# Designing a minibinder against a low molecular weight protein tyrosine phosphatase

The target is a low molecular weight protein tyrosine phosphatase from Verrucomicrobiota. Its site here is a mixture of loops and helices bearing hydrophobic, aromatic and charged side chains.

Target sequence: MKKILFLCMGNICRSPAGHCVFQHLVDEAGLSNQFEIESAGTIGFHVGSLPDSRMQQSMRARNIPIIGRSRQLKAADLEDYDLILAMDRDNLADARALDSTGKLKHKVELFCDYCTAHNESEVPDPYYGGDRGFEHVLDLIEDGCANLLKKLSSQ

Starting 90-residue binder: QRSYLEKLYEQQLEAFKKIVDYLTKGNIEDREQAKELLKEFKSAKGASVEEQQRIWRKIRRFFKMLLYAREEEGLDTEELKERFSQLESY

A model of the two together, with the target as the first chain:
Amino acid sequence: MKKILFLCMGNICRSPAGHCVFQHLVDEAGLSNQFEIESAGTIGFHVGSLPDSRMQQSMRARNIPIIGRSRQLKAADLEDYDLILAMDRDNLADARALDSTGKLKHKVELFCDYCTAHNESEVPDPYYGGDRGFEHVLDLIEDGCANLLKKLSSQ
Amino acid sequence: QRSYLEKLYEQQLEAFKKIVDYLTKGNIEDREQAKELLKEFKSAKGASVEEQQRIWRKIRRFFKMLLYAREEEGLDTEELKERFSQLESY
């Protein structure tokens, strides 16, 4: 069982997309019993909310099921999860700041390190943009999640 | 250079305190998240400039989210926009 957590700031756009896409890929591959997948935000502004309606629209158009509600990242998550995938460098630093021991920083990685079809080093925040921003985020997420699954299923 | 960065942090802190007071006085439902961020920023006194700047970026993004959410609900944002504009000068 591999426990995977997707992390952004608000947990309504980028990290829900990571969660939904990766769960979908895992389910389609018949690997659902090998993964436990969640997402969280570095702030609790949206706690309890579904993903942003614009992100939901883009995911539905690609036949990706919508799951999960926003929650805030907590220090226990660094102990509980095997891998935390940060959407940008600020998310990475925020997660690592919760590690009082200094021994869990390796569990937090940049999501875009798994992307091979794109040159971006971070998943941009689409919250303030138009529809194209949400499609671009989803393109990055699908690229990284496909490679993530390939890597983790070969272990 | 150190004196400048210490003054910048104190100016940022004072500006943010005023905004949290505004949110609290108006019973704005997001005031609890603002209070958490204020606590985090206060705890960064004496921390590295990098840590202070990271938390400040989180505070700025919070206000952008707050402004957007209030505009989506048709709520008045004029005073909050003015206060946020002042934060962007730091």

No experiment backs these structures or outcomes; all are computed predictions. Each design mutates the template, the best binder so far, and is compared with it.

## Helix 1 and the main contact face

Were the binder to carry Gly26→Lys, how would it fare?

Prediction: Far better, and it becomes the template. Position 26, in helix 1, makes no steady target contact before or after. The binder's Asp30 trades packing on target Phe45 for a hydrogen bond to target His46, which hardly explains so large a gain.

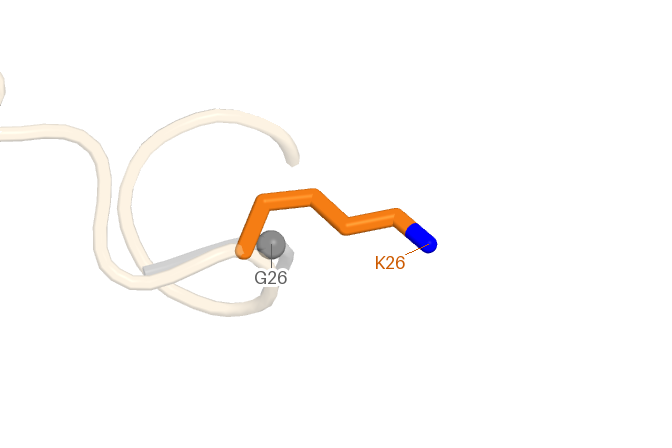
Gly26→Lys, with no target residue near enough to draw; close-ups show old side chains gray, new ones orange and target residues blue. Each close-up shows one of several predicted models, with close polar atoms joined by dashes; some don't hold up in repeat predictions, and the text doesn't count them.

Should I worry that Arg61→Asp/Tyr68→Trp might wreck binding?

Prediction: Yes, binding is expected to be far worse. In helix 3, Arg61 packs on target Met9 and pairs with target Asp125, while Tyr68 touches target Arg54 and Tyr127. The mutant has no reliable pose. Placing an acid among target aspartates is a plausible cause, though tryptophan's bulk may contribute.

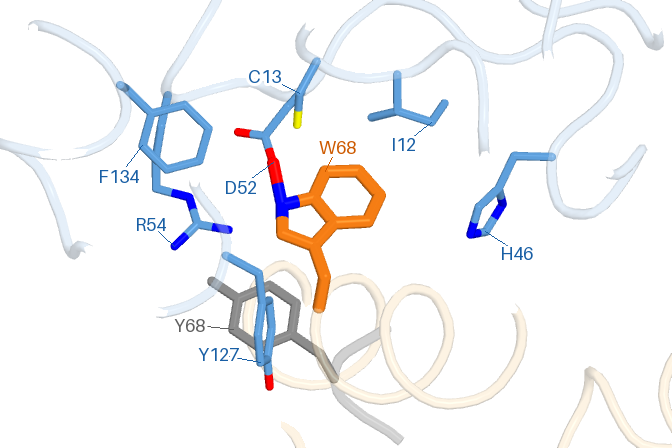
Tyr68→Trp beside target residues including His46, Arg54 and Tyr127.

Does the Asp30→Gly/Gln33→Thr design bind more tightly?

Prediction: Yes, modelled binding is tighter, and both mutations are kept. Loop position 30 loses its hydrogen bond to target His46 and only grazes target Phe45. In helix 2, Thr33 gives up glutamine's hydrogen bond to the target's Gly44 backbone and packs on target Ile43 and Phe45. Smaller residues may let this hydrophobic patch nestle closer.

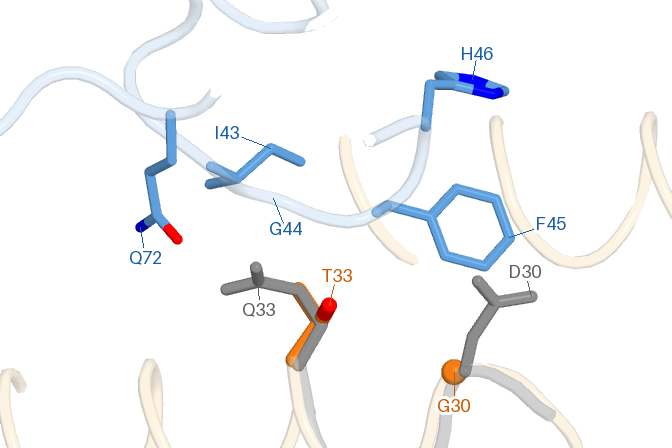
Asp30→Gly/Gln33→Thr with target Ile43, Gly44, Phe45 and His46.

## Helices 2 and 3

How would a binder with Glu40→Asn/Lys64→Tyr compare?

Prediction: Likely worse. Asn40 removes a like charge near target Asp94, and Tyr64 packs on target Tyr128 as lysine does. The binder's Phe62 loses contact with target Ile43, but other contacts form, so the cause is unclear.

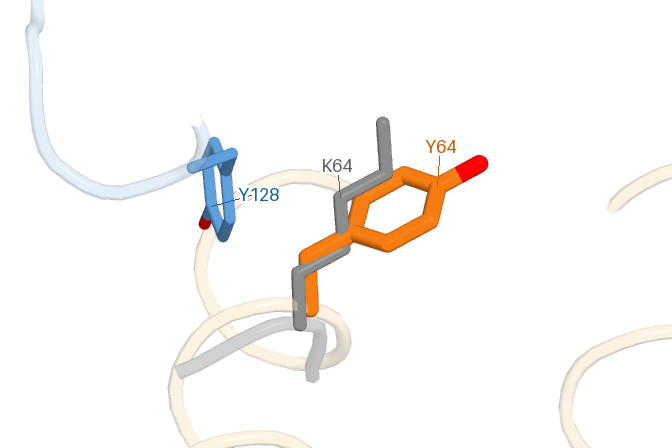
Lys64→Tyr next to target Tyr128.

Is Lys58→Pro/Arg61→Thr a danger to binding?

Prediction: Yes, computed binding is far worse. In the template, both residues pack on target Met9 and form salt bridges, Lys58 with target Asp94 and Arg61 with target Asp90. The mutant cannot be placed with confidence, probably because both charges vanish and proline disrupts helix 3.

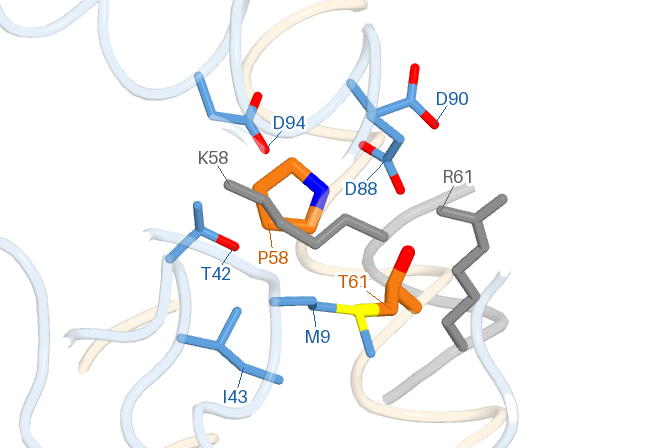
Lys58→Pro/Arg61→Thr facing target Met9, Ile43, Asp90 and Asp94.

Would Phe62→Ile/Lys64→Phe tighten the binder's hold?

Prediction: No, the modelled hold is far weaker. Ile62 still meets target Ile43 and Phe45, and Phe64 still meets target Tyr128. However, the binder's Arg61 switches from target Asp90 to Asp125, and its Met65 leaves target Tyr127. Isoleucine may fill the space poorly, or a ring at 64 may unsettle the helix.

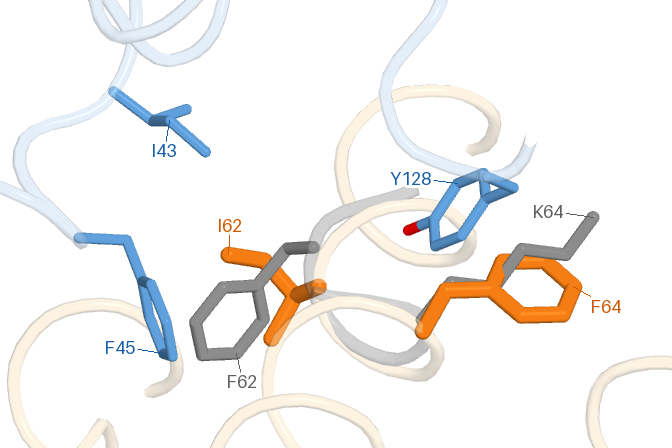
Phe62→Ile/Lys64→Phe with target Ile43, Phe45 and Tyr128.

Where would Leu37→Ala/Met65→Gln leave the binder?

Prediction: Likely far worse off. Met65 lies against target Phe45, His46 and Tyr127; glutamine hydrogen-bonds to that histidine but loses the phenylalanine. A polar amide may suit this aromatic pocket poorly. Leu37 only brushes target Ile43, a contact alanine loses, but shortening it could also loosen the binder's own core.

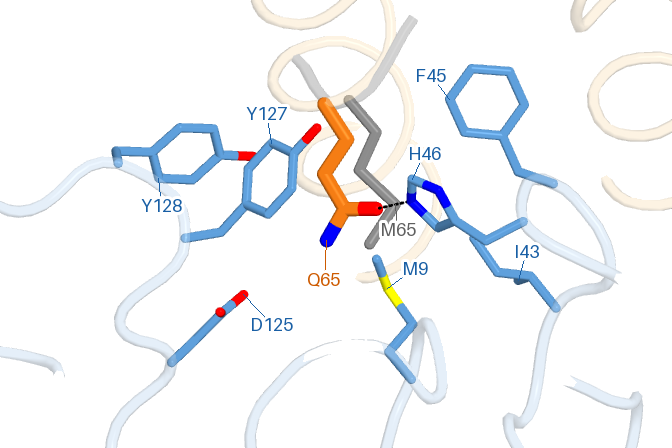
Met65→Gln among target Met9, Phe45, His46, Tyr127 and Tyr128.

Should I fear for binding with Ala44→Leu/Leu66→Val?

Prediction: No, it seems to leave binding alone, and the template stays. The binder's position 44 has no steady target contact either way. Val66 packs on target Phe45 as leucine does, suggesting some latitude in hydrophobic size.

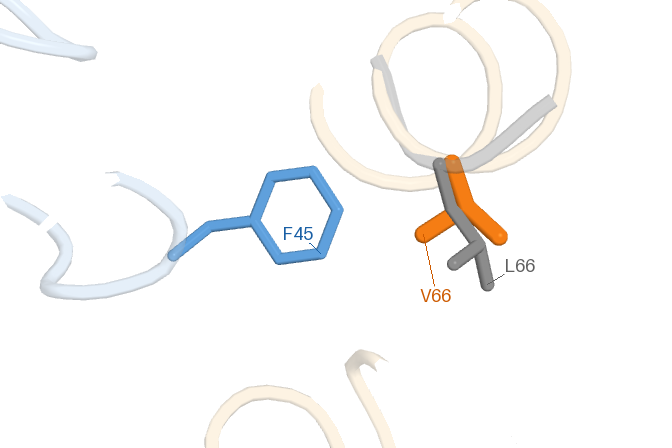
Leu66→Val against target Phe45.

Does the Leu66→Met/Ala69→Asp design grip more tightly?

Prediction: Yes, a tighter grip is expected, and this becomes the template. Met66 maintains the packing on target Phe45. Position 69 swaps its own contact with that ring for hydrogen bonds to target His46 and Tyr127, both good partners for a carboxylate. These may explain the gain, though neither mutation is tried alone.

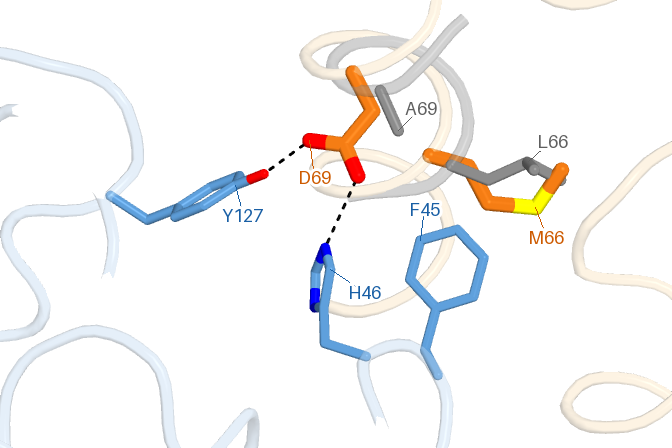
Leu66→Met/Ala69→Asp with target Phe45, His46 and Tyr127.

## Helix 3 and the outer surface

How would the binder fare with Gln11→Lys/Tyr68→Phe?

Prediction: Likely on par, so the template stands. Position 11, in helix 1, has no steady target contact. Phe68 loses the hydrogen bond to target Arg54 but still packs on it and on target Tyr127, adding target Tyr128. The ring appears to matter more than the hydroxyl.

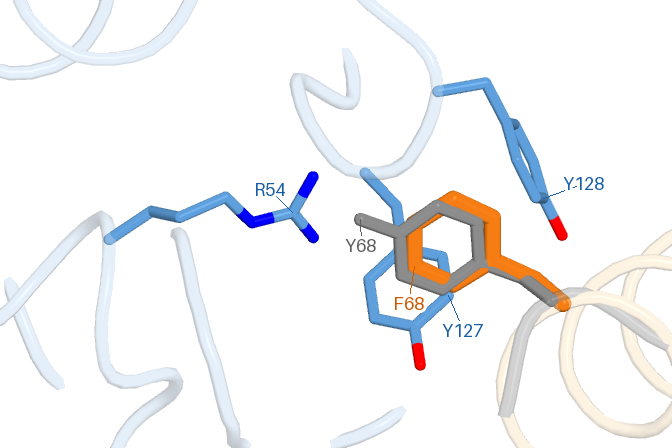
Tyr68→Phe beside target Arg54, Tyr127 and Tyr128.

Might Arg61→Lys spoil binding?

Prediction: No, modelled binding is about the same, and arginine stays. Lysine reproduces the packing on target Met9, the salt bridge to target Asp90 and the backbone hydrogen bond to target Tyr128. A long, positive side chain seems sufficient.

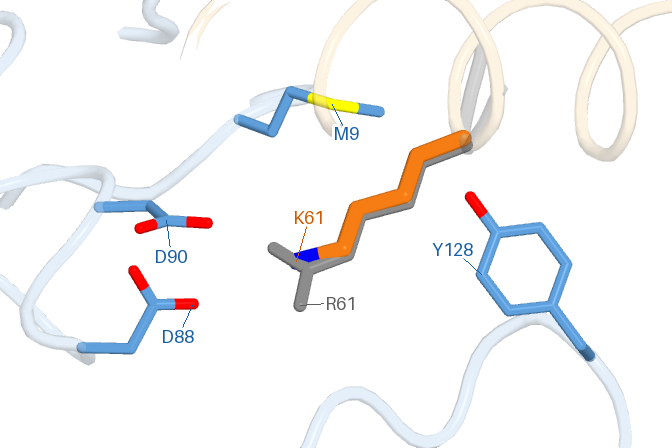
Arg61→Lys with target Met9, Asp88, Asp90 and Tyr128.

Does Arg57→Lys bind more tightly than the template?

Prediction: No, computed binding is weaker. Lys57 retains the salt bridge to target Asp90, but its binder neighbours shift: Lys58 leaves target Met9, and Arg61 loses its hydrogen bond to target Tyr128 and nears the like-charged target Arg14, despite gaining salt bridges. Arginine's broader charged tip may organize this cluster better.

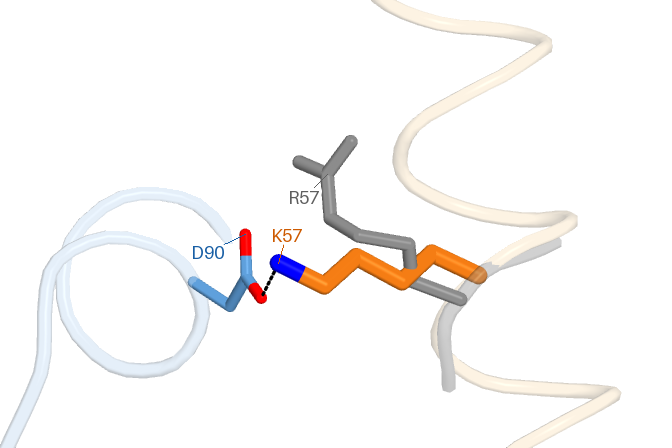
Arg57→Lys opposite target Asp90.

What would Lys7→Glu do for the binder?

Prediction: Likely little, and it is not adopted. Neither residue makes steady target contact from helix 1, so the charge reversal probably goes unfelt.

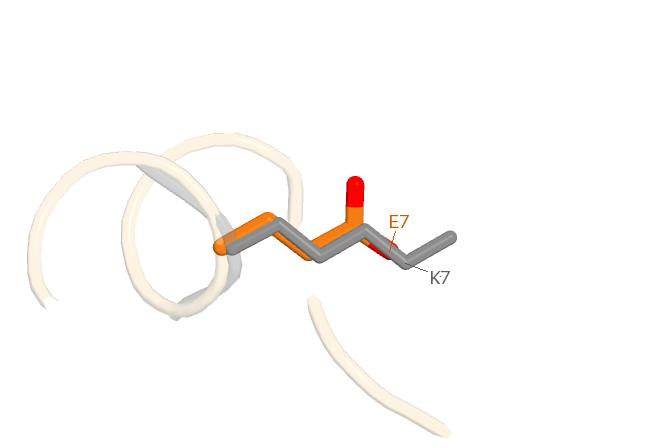
Lys7→Glu, with no target residue close enough to show.

Is Glu36→Gln/Tyr68→Phe cause for concern?

Prediction: No, binding is expected to hold level, leaving the template unchanged. Position 36, in helix 2, only skims target Gln72, charged or not. Phe68 again loses the hydrogen bond while packing on target Arg54, Tyr127 and Tyr128.

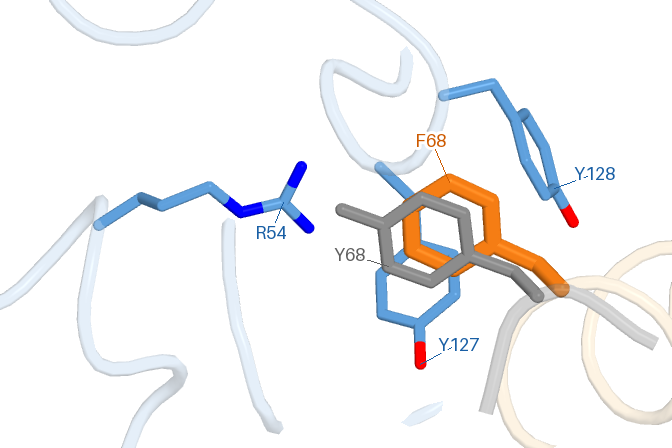
Tyr68→Phe with target Arg54, Tyr127 and Tyr128.

Does Gln11→Lys/Arg61→Lys bind more tightly?

Prediction: No, about as tightly in the model, and neither mutation is kept. Lys11 makes no steady target contact, while Lys61 preserves arginine's contacts with target Met9, Asp90 and Tyr128.

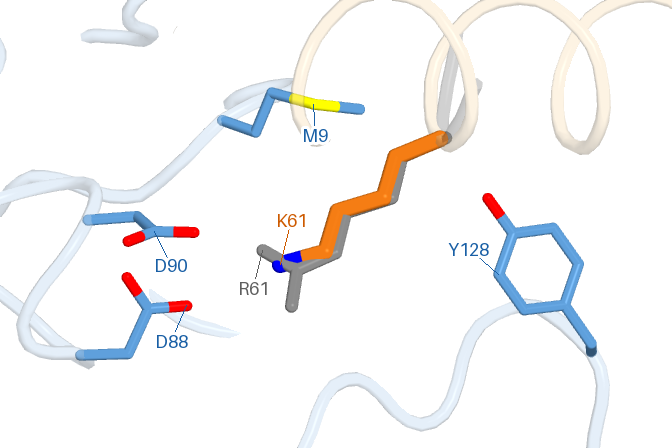
Arg61→Lys near target Met9, Asp88, Asp90 and Tyr128.

## The whole interface

The best design carries Gly26→Lys/Asp30→Gly/Gln33→Thr/Leu66→Met/Ala69→Asp. It has a confidently modelled interface and is predicted to bind far better than the starting binder.

Final sequence: QRSYLEKLYEQQLEAFKKIVDYLTKKNIEGRETAKELLKEFKSAKGASVEEQQRIWRKIRRFFKMMLYDREEEGLDTEELKERFSQLESY

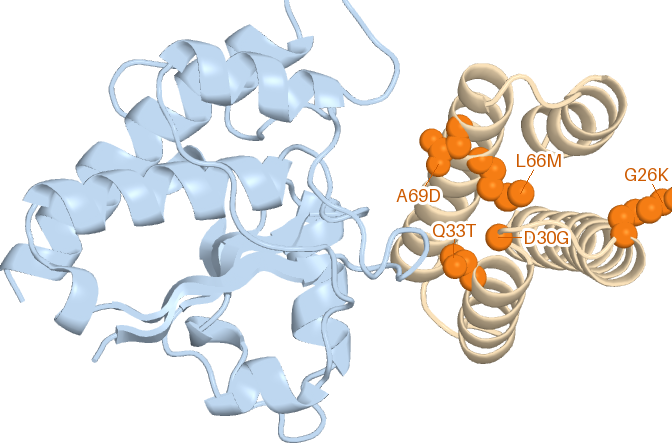
The final complex, target pale blue and binder pale orange, with side chains that differ from the start as orange spheres.

What does this target want from a binder? The predictions favor a helix 3 that presents positive charges to target Asp90 and Asp94: arginine at binder positions 54 and 57, lysine at 58, and either at 61. Further along, they favor hydrophobic Phe62, Met65 and Met66 around target Phe45, tyrosine or phenylalanine at 68, and aspartate at 69 to meet target His46 and Tyr127. Small residues at binder positions 30 and 33 suit the target's Ile43–Phe45 loop, and Lys26 is favored for reasons the contacts leave open.

The predictions argue against lysine at binder position 57. With less certainty, since these mutations come in pairs, they also disfavor proline at 58, loss of positive charge at 61, isoleucine at 62, an aromatic ring at 64, tryptophan at 68, and alanine at 37 together with glutamine at 65.